# Variants of a minibinder against microsporidian eIF1A

The target is eukaryotic translation initiation factor 1A from Microsporidia.

Target sequence: MGGRRRNKQNVDRPLTFADGKETVYGQIVAPLGQGQFTVNCSDSVTRIAKIRGSLYKTVWIGPNDIVLLSLREGNPNRADIELKYMPKEIKILKDNDYIEDTFTSGDPNGVKIDFDQI

Starting binder sequence: SEEEERRLEAMLEPDIEDPIEAGKMIFRALAYMSPEKSREFIRKLLKKVRLSKENLELVIGYLEKFKKHVAEAYKQVVQEAIDSLKEMAAAQ

All structures and binding changes come from computational prediction, and none is measured.

## 1. A31M

The edit A31M alters a helix 2 alanine that rests on target F37 and forms backbone hydrogen bonds with target Q34 and G35. Predicted binding is greatly diminished, and the starting design remains the parent. The variant cannot be placed reliably on the target, so its contacts are unknown. With the two backbones so close, there is probably no room for methionine.

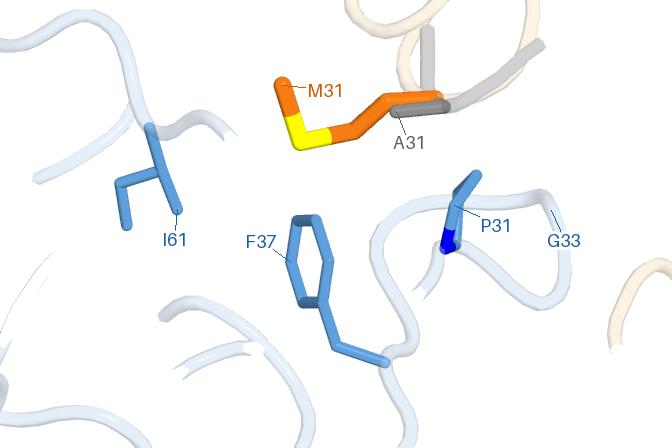
A31M, with the old side chain in gray, the new one in orange, and target P31, G33, F37 and I61 in blue. In every panel, a dashed line is a polar contact in that particular model; the discussion ignores those that don't recur across predictions.

## 2. A31N and V70Y

A31N replaces the same alanine, while V70Y replaces a loop valine lying against target P31. Together they yield a far looser predicted binder, and neither is kept. Again no dependable complex emerges. Crowding at binder position 31 is a plausible cause, although the tyrosine may also contribute.

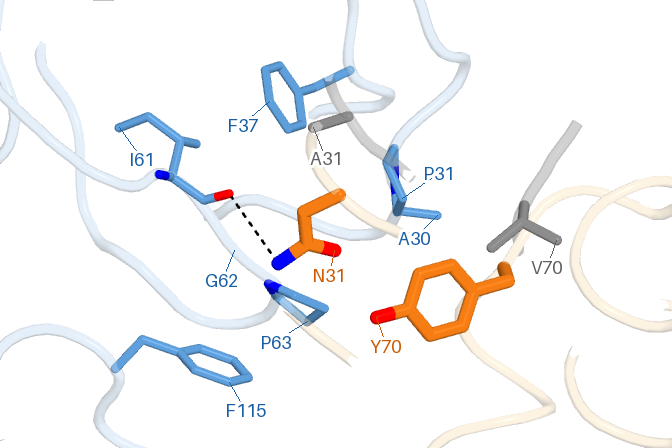
A31N and V70Y, shown with target A30, P31, F37 and I61.

## 3. I20L

I20L changes a helix 2 residue that contacts target F115 and I118. In this variant, predicted recognition is about equal to that of the parent, which is retained. The leucine meets target G110 instead, suggesting that the exact shape of this aliphatic side chain matters little.

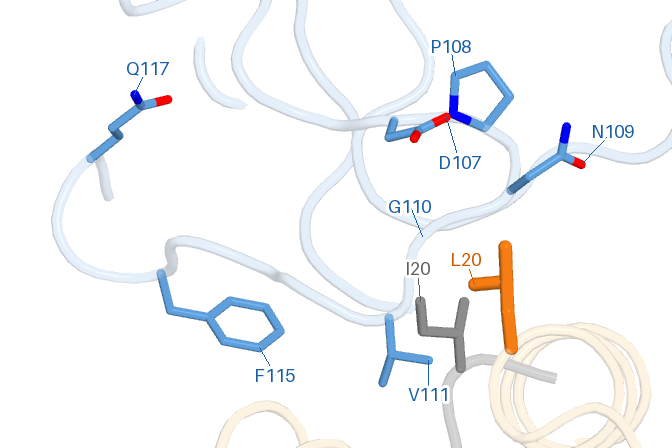
I20L, with target residues including G110, F115 and Q117.

## 4. H69M

H69M replaces a helix 4 histidine that sits against target V29 and A30. Per the model, the edit probably leaves recognition intact, and it is not adopted. Methionine keeps both partners, so this contact appears not to require a ring. Elsewhere, binder R7 gains a hydrogen bond to the backbone of target Y56, and binder E4 parts from target W60.

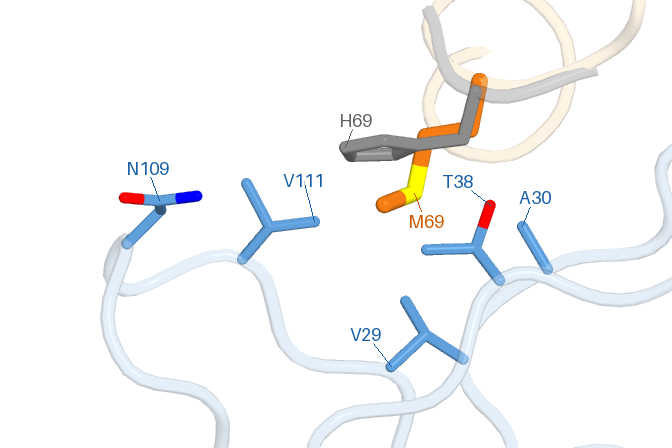
H69M beside target V29, A30 and T38.

## 5. E4P

E4P replaces a glutamate near the start of helix 1 that touches target Y56 and W60. The variant is predicted to bind more strongly and becomes the parent. Proline touches the same aromatic residues, and binder M11 now reaches target W60 as well. A nonpolar ring probably suits this surface better than a carboxylate, and proline is usually tolerated in the first turn of a helix.

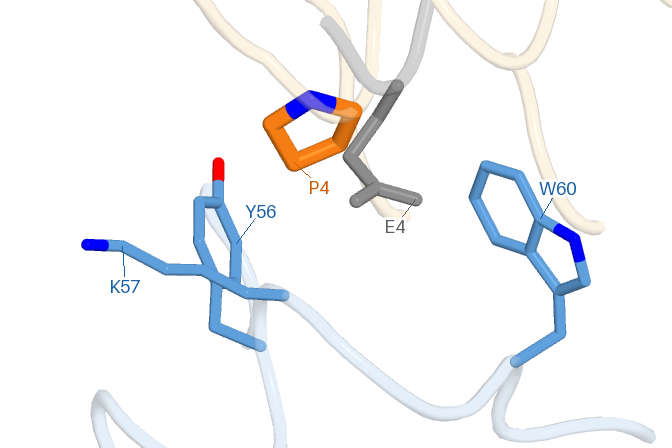
E4P beside target Y56, K57 and W60.

## 6. A31V

Here A31V is examined, at the alanine that faces target F37 and pairs with the backbone of target Q34 and G35. Computed binding falls sharply, so alanine stays. No reliable bound arrangement is found. Since even a modest nonpolar enlargement fares this way, size is the likeliest explanation common to methionine, asparagine and valine.

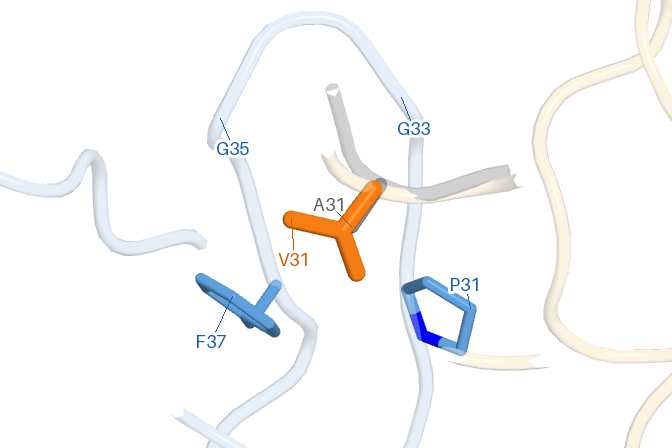
A31V among target P31, G33, G35 and F37.

## 7. L30Y

L30Y alters a helix 2 leucine that covers target P31 and shares a backbone hydrogen bond with target G33. Applied to the parent, it yields a roughly equivalent predicted binder and is set aside. Tyrosine preserves both interactions, while binder K65 loses contact with target V111. The larger ring apparently fits without adding anything useful.

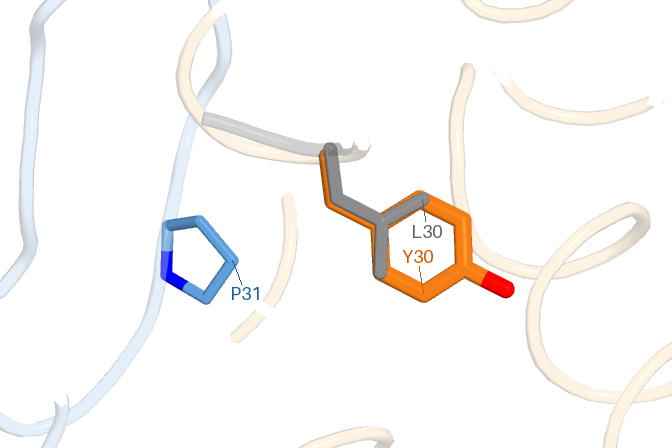
L30Y next to target P31.

## 8. F27H

F27H replaces the helix 2 phenylalanine nestled among target A30, P31, F37, G62 and P63. In this variant, predicted recognition is poorer than in the parent, and phenylalanine is retained. Histidine contacts only target P63. Binder L30 also loses target P31, and binder H69 loses target V29 and A30, although binder Y32 gains target I51. The smaller, more polar ring probably fills this hydrophobic site poorly, unsettling its neighbors.

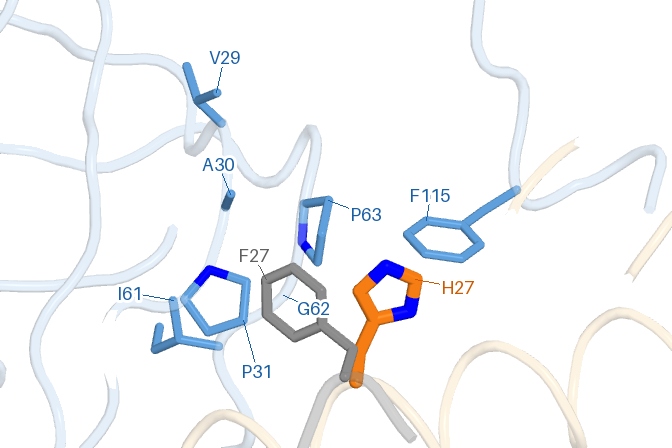
F27H with target A30, P31, G62 and P63.

## 9. L8K

L8K puts lysine in place of a helix 1 leucine that leans on target W60. Per the model, the edit severely impairs recognition, and it is discarded. Lysine finds no stable partner on the target. The loss extends along the helix: binder P4 leaves target Y56, and binder R7 and M11 leave target W60. The leucine therefore seems to anchor helix 1 on this aromatic patch in a way that a charged side chain does not.

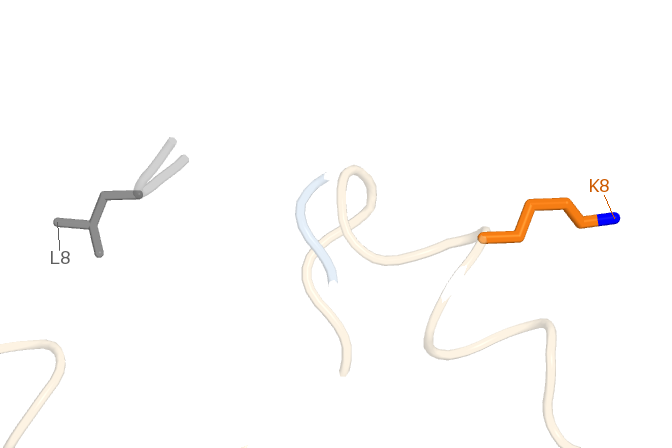
L8K, with the old binder superimposed on the new pose and no target residue near enough to draw.

## 10. V70T

V70T exchanges a methyl group for a hydroxyl on the loop residue touching target P31. The variant is expected to bind more strongly, and the edit joins E4P in the parent. Threonine hydrogen bonds to the backbone of target P31, probably satisfying a polar group that valine's side chain cannot, with little change in size. Binder F27 gains target I28, and binder Y62 gains target I113. Binder H69 loses target A30 but forms a hydrogen bond from its backbone to target T38.

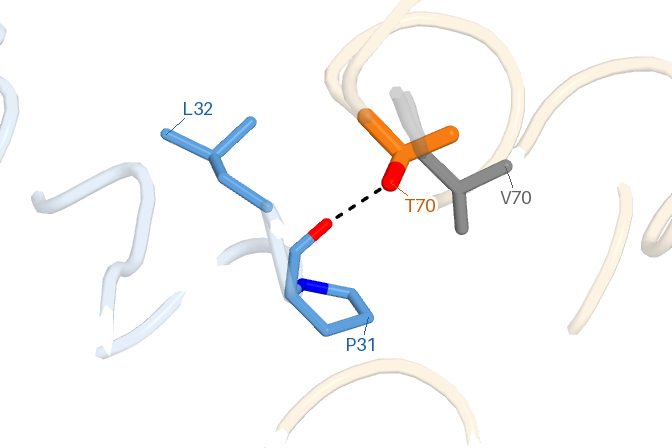
V70T beside target P31 and L32.

## 11. K65F

Here K65F is examined, at a helix 4 lysine that now lies against target D107. Predicted binding is essentially unaffected, and the parent stands. Phenylalanine reaches target V29, but binder F66 loses target P31. Binder H69 regains target A30 while giving up its hydrogen bond to target T38. These gains and losses may cancel.

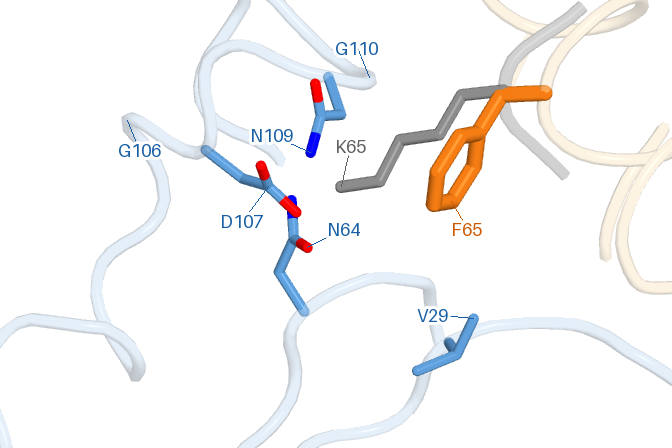
K65F with target residues including V29, N64 and D107.

## 12. K65H and F66Q

K65H and F66Q alter adjacent helix 4 residues, the lysine contacting target D107 and the phenylalanine target A30 and P31. The pair yields a predicted binder comparable to the parent and is not carried forward. Histidine meets target P108, and glutamine hydrogen bonds to the backbone of target V29. Binder F27 adds target I61, while binder H69 loses its bond to target T38. The new polar contact may offset the lost aromatic packing.

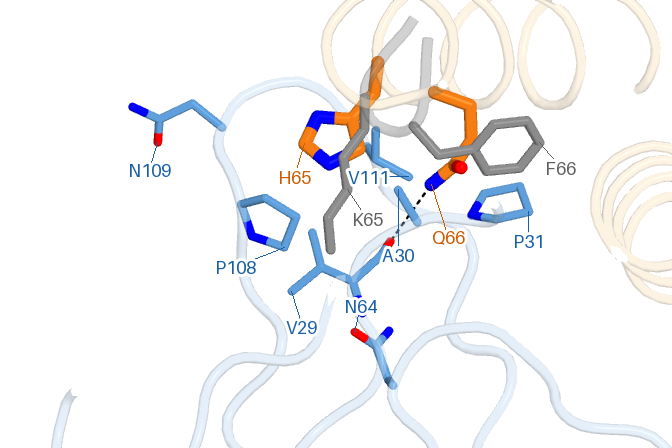
K65H and F66Q near target V29, A30, P31 and P108.

## 13. K24F

K24F replaces a helix 2 lysine that runs alongside target F115. In this variant, modelled recognition is poorer than in the parent, so lysine stays. Phenylalanine still touches target F115, and binder F66 gains target P63. These contacts do not explain the decline.

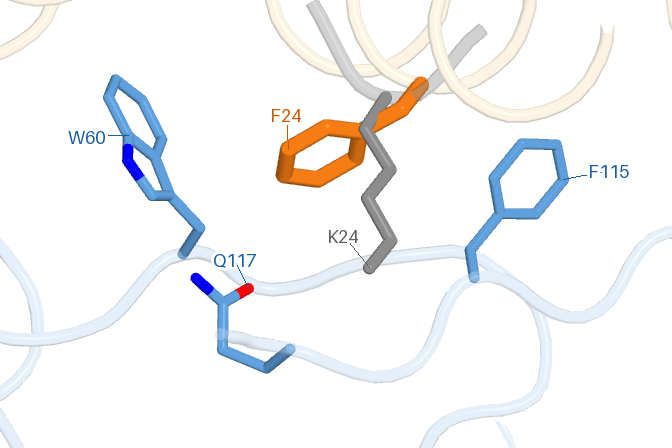
K24F with target W60, F115 and Q117.

## 14. A71Y

A71Y enlarges a loop alanine in contact with target L32. Per the model, the edit probably impairs recognition, and it is dropped. Tyrosine keeps the same partner, and binder H69 regains target A30. No lost contact accounts for the result, though the loop may accommodate a bulky ring poorly.

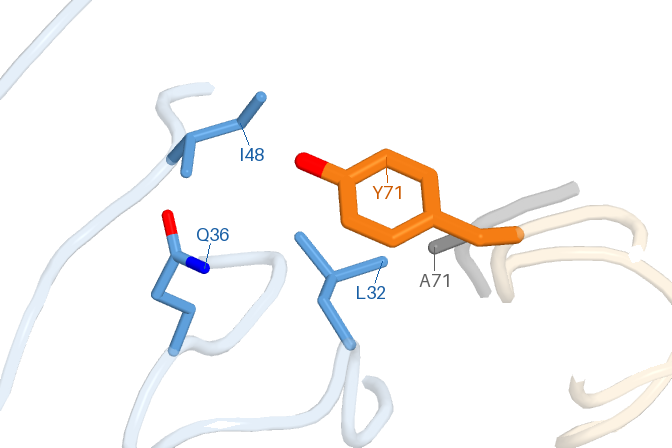
A71Y with target L32, Q36 and I48.

## 15. K68N

K68N changes a helix 4 lysine that only grazes target N109. The variant is predicted to bind about as strongly as the parent, which is kept. Asparagine makes no lasting contact with the target, consistent with a position at the margin of the interface.

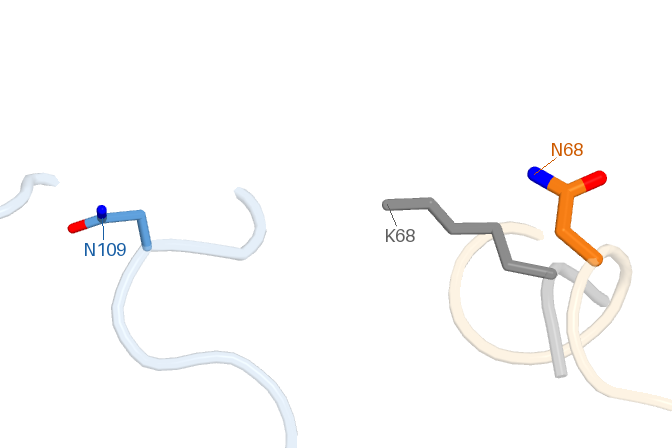
K68N near target N109.

## 16. R28Y and Y32N

Here R28Y and Y32N are examined together in helix 2. The arginine lies on target W60, while the original tyrosine contacts target F37, Y56 and W60 and hydrogen bonds to the backbone of target I61. Computed binding is little changed, and neither edit is adopted.

Binder Y28 maintains the contact with target W60, which binder N32 merely brushes. Binder I20 gains target I113, and binder R7 loses a hydrogen bond to the backbone of target K57. The new aromatic ring may compensate for the one removed, but the paired edits leave this unresolved.

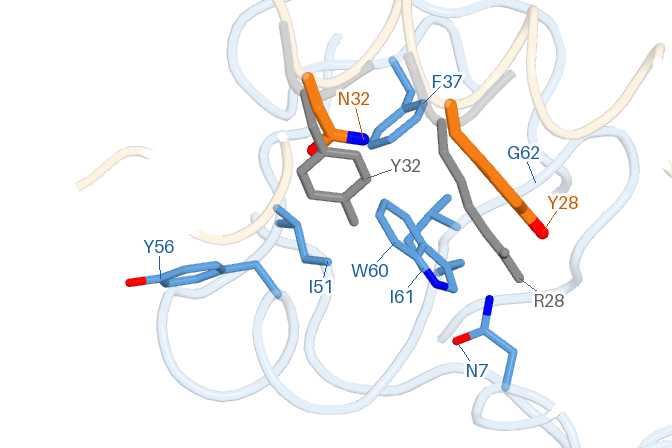
R28Y and Y32N with target F37, Y56, W60 and I61.

## 17. K65F and F66L

K65F and F66L replace the lysine against target D107 and the phenylalanine against target A30 and P31. Applied together, they yield a tighter predicted binder, which becomes the parent. Binder F65 spans target V29 and D107, while binder L66 only skims target P31. Binder L58 gains target K112, and binder H69 loses its bond to target T38. Because K65F alone makes little difference, F66L matters in this pairing. A smaller neighbor may let the new ring settle better, although F66L is not tested by itself.

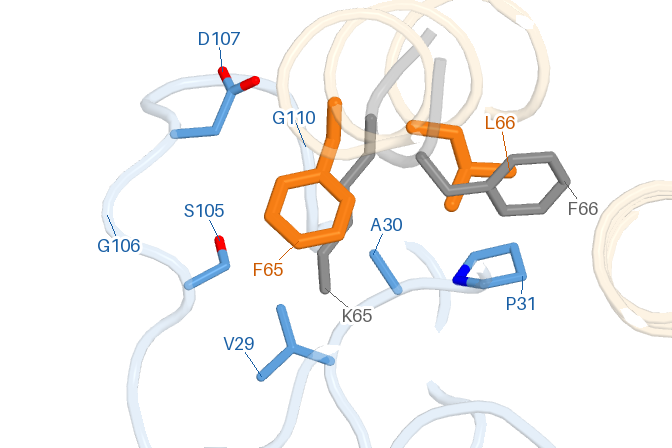
K65F and F66L with target V29, A30, P31 and D107.

## The resulting design and the target's preferences

The best design carries E4P, K65F, F66L and V70T. It is predicted to bind far better than the starting design, and its interface is modelled with confidence.

Final binder sequence: SEEPERRLEAMLEPDIEDPIEAGKMIFRALAYMSPEKSREFIRKLLKKVRLSKENLELVIGYLEFLKKHTAEAYKQVVQEAIDSLKEMAAAQ

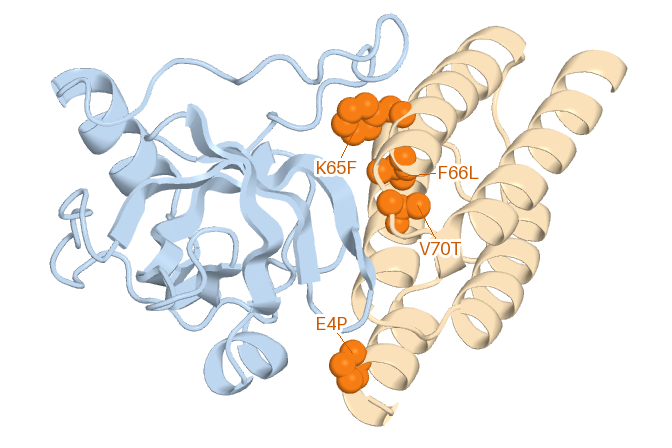
The final complex, with the target in pale blue, the binder in pale orange, and side chains that differ from the start as orange spheres.

The predictions favor a binder whose helix 2 fits closely against the target. At binder position 31 they favor alanine, small enough to permit backbone pairing with target Q34 and G35. At position 27 they favor phenylalanine, filling the hydrophobic site around target P31, F37 and P63. The aromatic patch of target Y56 and W60 is best served by nonpolar partners on helix 1, notably binder P4 and L8. Binder position 70 benefits from a small side chain able to hydrogen bond to the backbone of target P31, and helix 4 benefits from the pairing of F65 with L66.

The predictions tolerate the replacements tried at binder positions 20, 30, 68 and 69, without rewarding them. They argue against enlarging binder A31, placing lysine at position 8 or histidine at position 27, and introducing bulky aromatic rings at positions 24 and 71.